A binder for this site on a Methanomicrobia type II toxin-antitoxin PemK/MazF family toxin faces a mixed surface, where aromatic and aliphatic groups lie among charged side chains and exposed backbone. It has to cover the nonpolar patches while supplying partners for the polar groups it shields from water. The binder here is a 70-residue miniprotein. All structures and effects on binding are computed, and none has been measured.

Target sequence: MWENLVKGDIVKIPLCHSDLVEAKARPALVLYHDLENRQLTVAYITSKTENLGPTDILITFDSPTCNTAGLPKTSVLKVHWLAVVKRIHVIDKYGEADDVLRVQANKIPHECLAI

Starting binder: QNAFFKGFSKKRLKKFLLSRLKNRIKWAEEAGDKEKVKKYKELYKLIKDKDVPYEKMREILEKLYEKYYD

This is the structural model for those sequences.
């Protein structure tokens, strides 16, 4: 199930927080699908909109980006907040990143992850 | 925050919910998830064909997102 997930898909998946609190299901952006190992690299999406950092992308409710992503409220894509997860844990697909979000998101890994 | 229903008319909430369900059906079909396709199609037909109360539609939407995060 979910073999067809690709970069840019927005999925709901249980993700652990750094505070060792139990995993909470939340939206996430798929950055890479390792088909052989059935794993996804994802970036977190949060509903907390305060104190936006340089690696945060605001997705305003009812914008074309928000609607294409299938998100239910104003959200923030935290491009630096990454996890590797098993594909089997994907609960649902919400939508997809549109071209605007992809352009914005693609600038950030070069600035903060390239070495 | 978690009040994204606030200010929605019944008509607007219905349109929003149907639009989200239509997309969920499309993605579930592409994933080959026959259980979700059946579930979402039943919800879509219920919302489209019946006069579902506002609070019931809110309940369905909240369930669709399974306790909105944060």
């Amino acid at each position: 199930m979910w073999e067809n997930l690709v970069k840019g898909d927005i999925v709901k998946i249980p993700l652990c927080h750094s505070d060792l609190v139990e995993a909470k299901a939340r939206p996430a952006l798929v950055l890479y699908h390792d088909l052989e190992n059935r794993q996804l690299t994802v970036a977190y999406i949060t509903s907390k909109t305060e104190n936006l950092g340089p690696t945060d992308i605001l997705i305003t409710f009812d914008s074309p980006t928000c609607n294409t992503a299938g998100l239910p409220k104003t959200s923030v894509l935290k491009v630096h907040w990454l996890a590797v997860v098993k594909r089997i844990h994907v609960i649902d697909k919400y939508g997809e990143a549109d071209d605007v979000l992809r352009v914005q998101a693609n600038k950030i890994p070069h600035e903060c992850l390239a070495i | 925050q978690n009040a994204f229903f606030k200010g929605f008319s019944k008509k607007r909430l219905k349109k929003f919910l149907l639009s989200r369900l239509k997309n969920r059906i499309k993605w579930a079909e592409e994933a080959g998830d026959k259980e979700k396709v059946k579930k979402y199609k039943e919800l879509y037909k219920l919302i489209k064909d019946k006069d579902v109360p506002y609070e019931k539609m809110r309940e369905i939407l909240e369930k669709l997102y399974e306790k909105y995060y944060d």

Each variant is made from, and compared with, the best design so far, called the reference. The starting binder is the first reference. Residues belong to the binder unless assigned to the target.

R24M/Y68D replaces a helix 1 arginine that lies against target Y94 and forms a salt bridge with target D92, along with a tyrosine in the C-terminal tail that has no stable partner. The result is a predicted loss. M24 retains only target Y94, the D68 backbone hydrogen-bonds to target K24, and R20 loses its hydrogen bonds to target N67 and L71. The weakened polar network along helix 1 may be responsible.

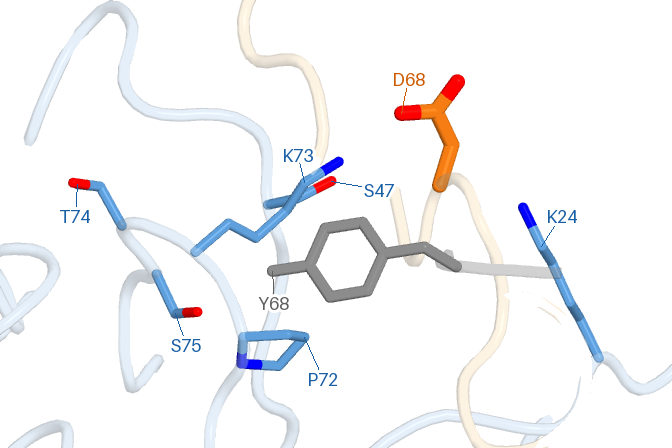
Y68D is shown with the old side chain in gray, the new one in orange, and target residues including K24, S47 and K73 in blue. In every panel, a dashed line is a polar contact in that particular model; the discussion ignores those that don't recur across predictions.

Y54K/Y69F alters a helix 3 residue without lasting target contact and a tail tyrosine that rests on target P27, T46 and S47 and hydrogen-bonds to target S75. It scores level with the reference. K54 stays unengaged, while F69, lacking the hydroxyl, moves to target P72 and K73. This alternative packing may offset the lost hydrogen bonds.

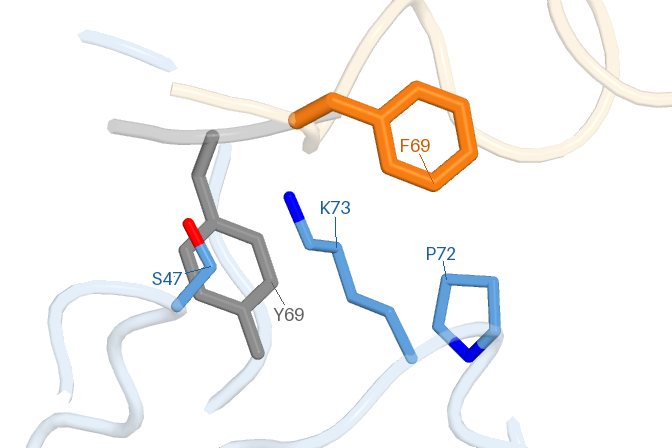
Y69F is shown near target S47, P72 and K73, with the old binder overlaid on the new pose.

E66D/Y69E shortens a tail glutamate that grazes target K12 and removes the same tyrosine ring. Predicted binding is essentially unchanged. D66 settles against target K12 and E69 makes little contact, but Y68 takes over target P27 and T46, suggesting that one tyrosine can stand in for its neighbor.

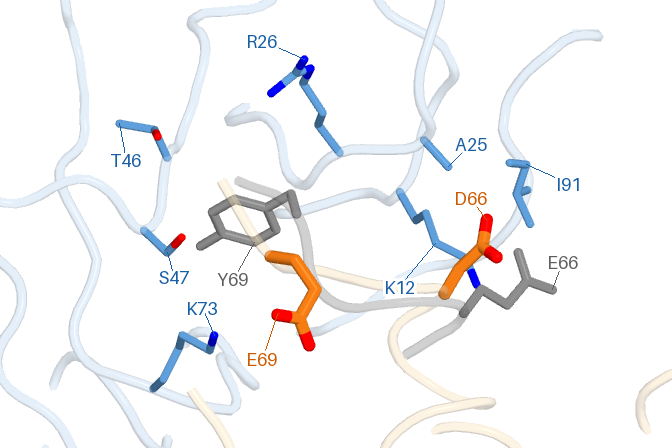
E66D/Y69E is shown with target K12, S47 and K73.

Y69F/D70N changes that tyrosine and the terminal aspartate, which pairs with target R26 and hydrogen-bonds to target T46 and S47. The variant scores about the same as the reference. F69 touches target K73, N70 disengages, and Y68 reaches target P27. The tail seems to have several comparable arrangements, so its salt bridge appears dispensable.

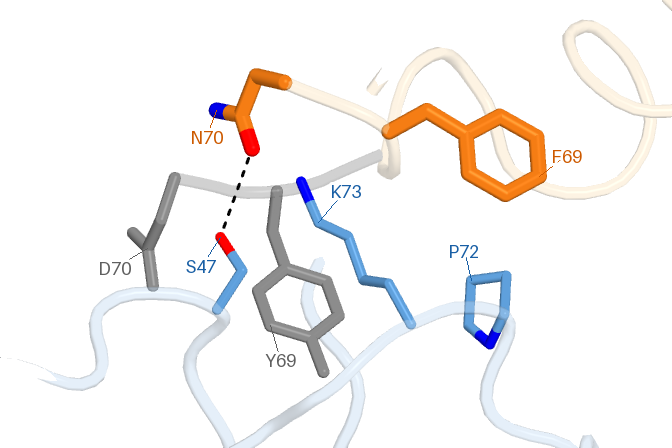
Y69F/D70N is shown beside target S47, P72 and K73, with the old binder superimposed on the new pose.

W27Q/D70Y replaces the same aspartate and a helix 1 tryptophan lying on target K93 and G95. A large predicted loss follows, and the binder cannot be placed reliably. Glycine leaves the target strand open to a flat ring, so losing the tryptophan is a plausible cause, although added bulk at position 70 may contribute.

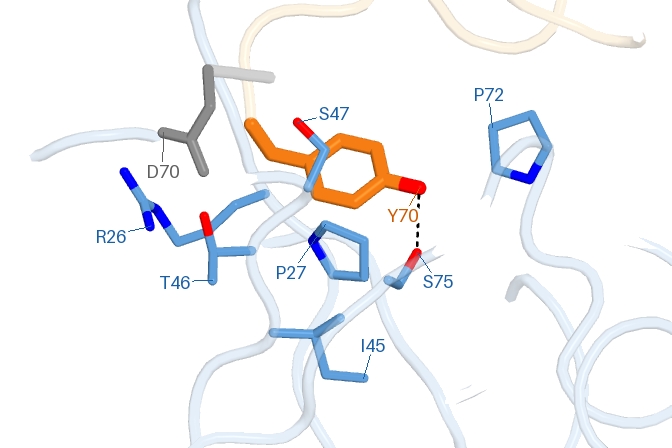
D70Y is shown with target R26, T46 and S47.

D33G/Y69I removes a loop side chain touching target M1 and the ring lying on target P27, T46 and S47. There is no clear predicted change. G33 only brushes target M1, while I69 shifts to target K24 and A25 and pairs its backbone with the latter, again suggesting an adaptable tail.

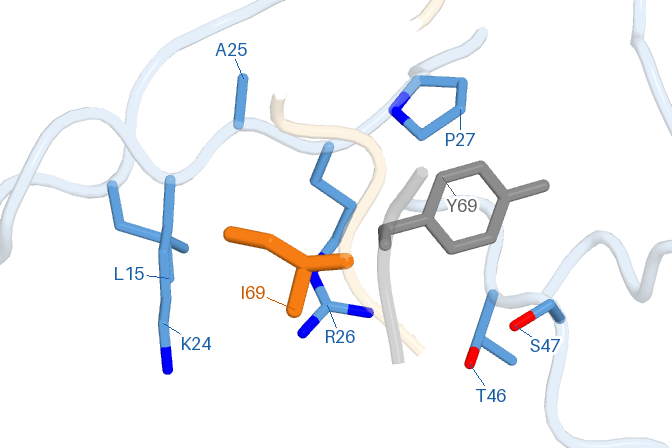
Y69I is shown among target K24, A25, R26 and P27.

R24W/E66D revisits the arginine on target D92 and Y94 and the glutamate near target K12. It scores on a par with the reference, which is still the starting binder. W24 lies on target Y94, and new salt bridges join K36 to target D92 and D66 to target K12. These may compensate for the one the arginine provided.

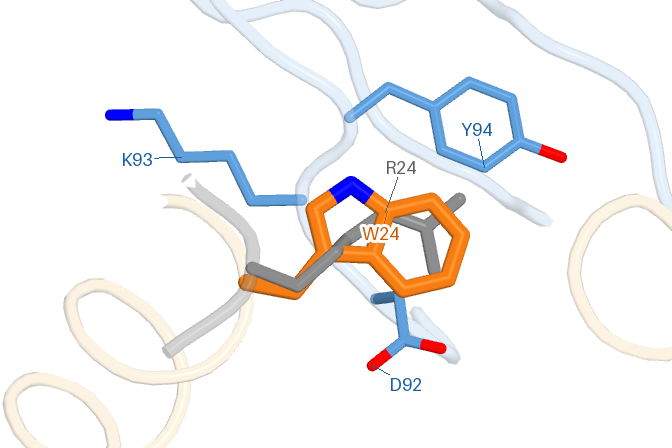
R24W is shown beside target D92, K93 and Y94.

R12K/F16V changes two helix 1 residues, an arginine paired with target D62 and a phenylalanine against target F61. It is a better predicted binder and becomes the reference. Binder K12 preserves the salt bridge, and V16 has no persistent contact. In the N-terminal loop, the backbones of N2 and F5 gain hydrogen bonds to target K73 and P72, respectively, and F8 reaches target D62. A smaller residue 16 may let this loop settle closer, though neither substitution is tested alone.

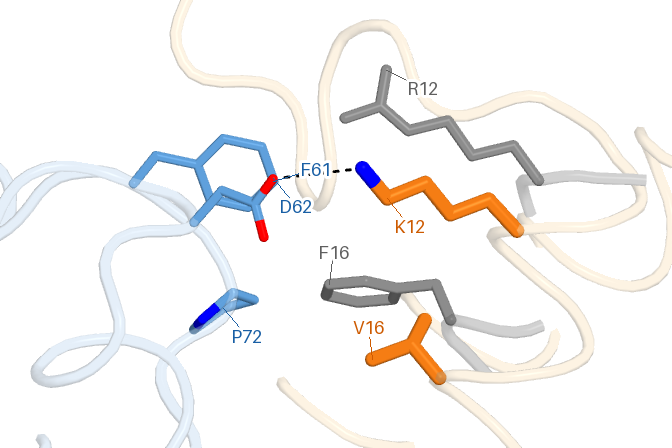
R12K/F16V is shown with target F61, D62 and P72.

F8L/Y69F replaces the ring on target F61 and D62 and the tail tyrosine, which in this reference touches target K24 and hydrogen-bonds through its backbone to target R26. The variant scores below the reference. L8 keeps only target F61, F69 makes glancing contacts, and binder K12 loses its salt bridge to target D62. Leucine may support this patch less well than a ring, though the looser tail could also matter.

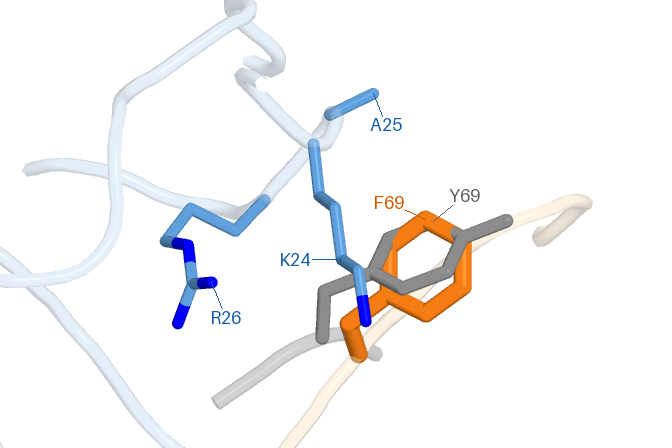
Y69F is shown next to target K24, A25 and R26.

W27Y/E66P exchanges the tryptophan, now spanning target K93, Y94 and G95, and the glutamate, now paired with target K12. This brings a predicted gain, and both substitutions pass into the reference. Y27 covers the same stretch of strand, P66 rests on target K12 and A25, and Y69 gains packing with target P27 and I45 and a backbone hydrogen bond to target T46. Proline restricts the backbone and may organize the tail, but its share cannot be separated from that of Y27.

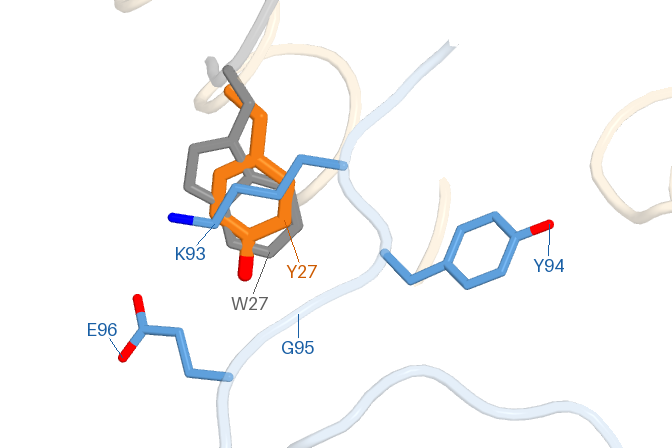
W27Y is shown against target K93, Y94 and G95.

K67G/Y69F alters a tail lysine with no stable partner and the tyrosine, now nestled among target residues including P27, I45 and P72 and hydrogen-bonded to target R26, T46, S47 and S75. It is a poorer predicted binder. F69 retains only target P72 and K73, and F5 lets go of target F61 and P72, despite some new contacts elsewhere. The hydroxyl may matter more in this seated tail, or glycine may make the tail too flexible.

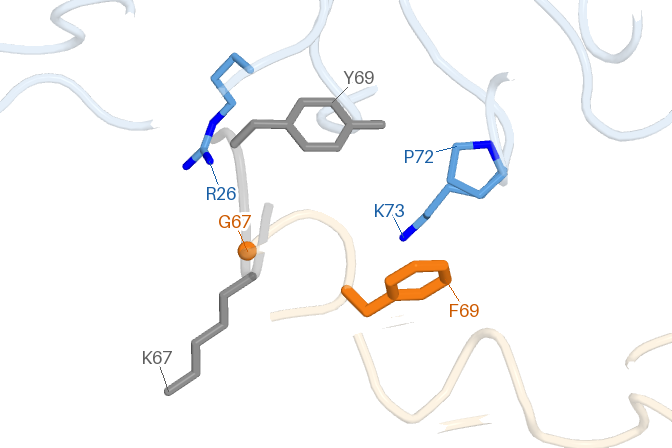
K67G/Y69F is shown with target R26, P72 and K73, with the old binder overlaid on the new pose.

R20F/Y69F combines the same tyrosine substitution with replacement of a helix 1 arginine that hydrogen-bonds to target N67 and the backbone of target G70 and L71. It scores far below the reference. F20 touches those residues but cannot donate hydrogen bonds, and F69 lacks the bond to target S75. Because other Y69F variants cost less or nothing, covering these polar groups without satisfying them probably adds to the loss.

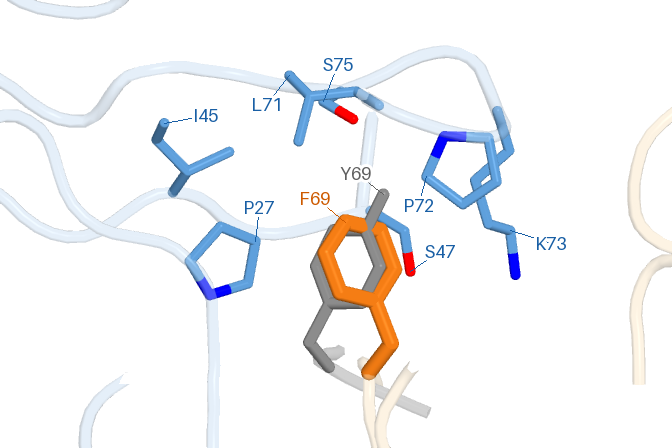
Y69F is shown among target P27, S47, L71, K73 and S75.

F5L/A31N replaces a phenylalanine that lies on target F61 and P72 and shares a backbone hydrogen bond with the latter, plus a helix 1 alanine against target W2. The predicted loss is large. L5 disengages, N31 touches target M1 and hydrogen-bonds to the target W2 backbone, and R20 loses its bond to target G70. The new polar contact apparently cannot make up for the released loop.

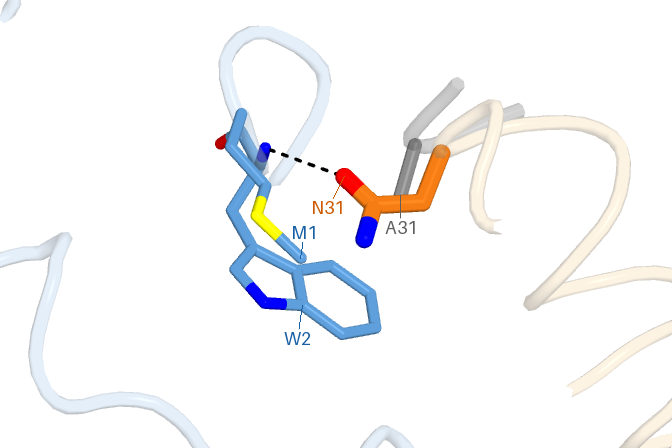
A31N is shown with target M1 and W2.

Y27E/Y68V removes the ring covering target K93 to G95 and another touching target K24. The variant is a much poorer predicted binder, with no dependable model of its contacts. Together with the W27Q variant, it suggests that position 27 needs an aromatic face, though each carries a second substitution.

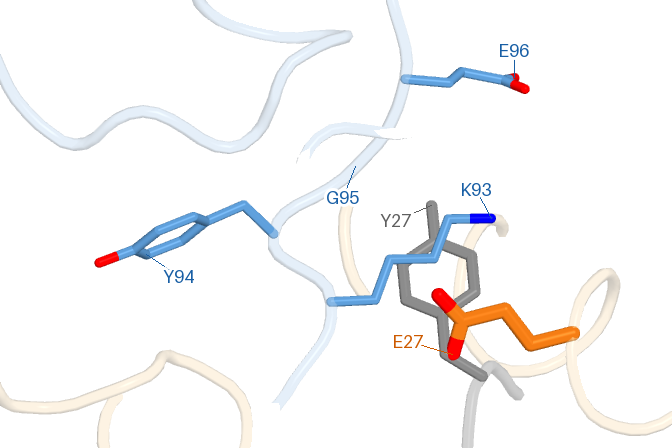
Y27E is shown beside target K93, Y94, G95 and E96.

F8Y/A31L adds a hydroxyl to the ring on target F61 and D62 and enlarges the alanine on target W2. It scores below the reference. Y8 hydrogen-bonds to target D62 and L31 reaches target L5, but D33 leaves target M1 and the tail loses some contacts. The larger side chains may shift the binder at a cost that outweighs their local gains.

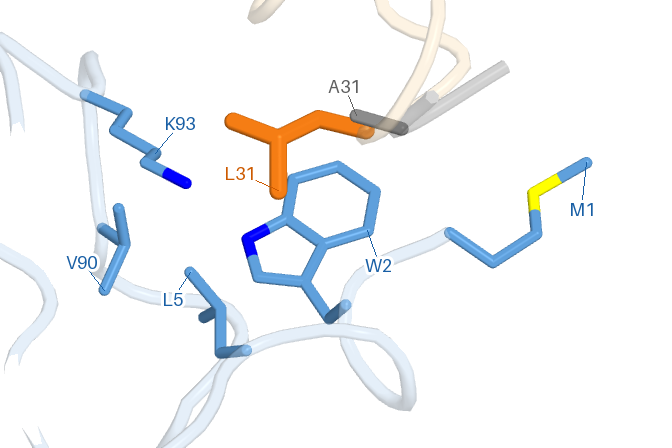
A31L is shown with target M1, W2 and L5.

A31Y/L64Y enlarges the same alanine and a helix 3 leucine that skims target K12 and Y94. A large predicted loss results. Y31 still touches target W2, Y64 finds no steady partner, Y40 no longer packs against target D92, and D70 loses its hydrogen bond to target S47. Crowding is possible, but these modest changes do not explain the size of the loss.

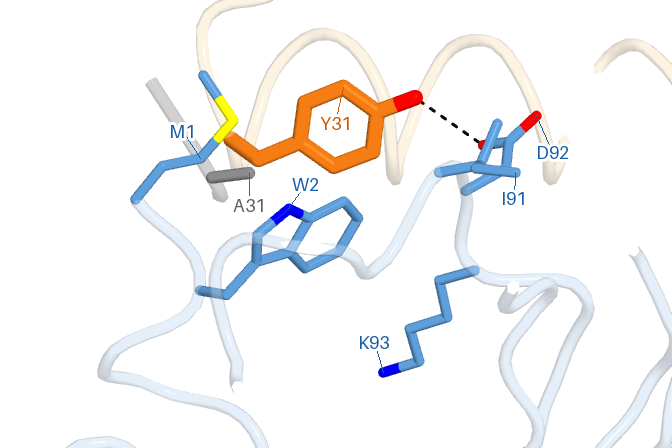
A31Y is shown near target M1, W2 and K93.

The best design overall carries R12K/F16V/W27Y/E66P. It is a far better predicted binder than the starting sequence, and its interface is modelled with confidence.

Final binder: QNAFFKGFSKKKLKKVLLSRLKNRIKYAEEAGDKEKVKKYKELYKLIKDKDVPYEKMREILEKLYPKYYD

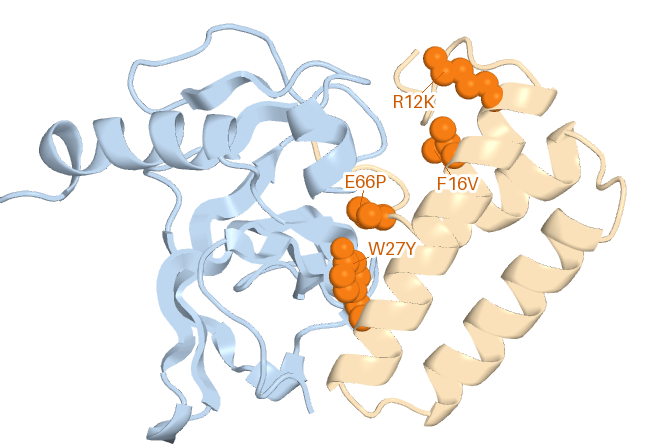
The final complex is shown with the target in pale blue, the binder in pale orange, and side chains that differ from the start as orange spheres.

Since substitutions come in pairs, preferences at single positions remain inferences. Along helix 1, the predictions favor an aromatic ring at 27 over target K93 to G95, an arginine at 20 donating hydrogen bonds to target N67, G70 and L71, and a small residue at 31 beside target W2. Position 24 accepts arginine or, alongside E66D, tryptophan on target Y94, while the unvaried Y40 and Y65 hydrogen-bond to target D92 and G70. Around target F61, D62 and P72, the favored arrangement has phenylalanines at 5 and 8, with lysine at 12 and a compact valine at 16.

The tail tolerates several changes in the starting binder, but the predictions ultimately favor proline at 66 with tyrosine at 69 reaching target P27, I45 and S75. They argue against glutamine or glutamate at 27, a nonpolar ring at 20, anything larger than alanine at 31, and leucine in place of the N-terminal rings at 5 and 8.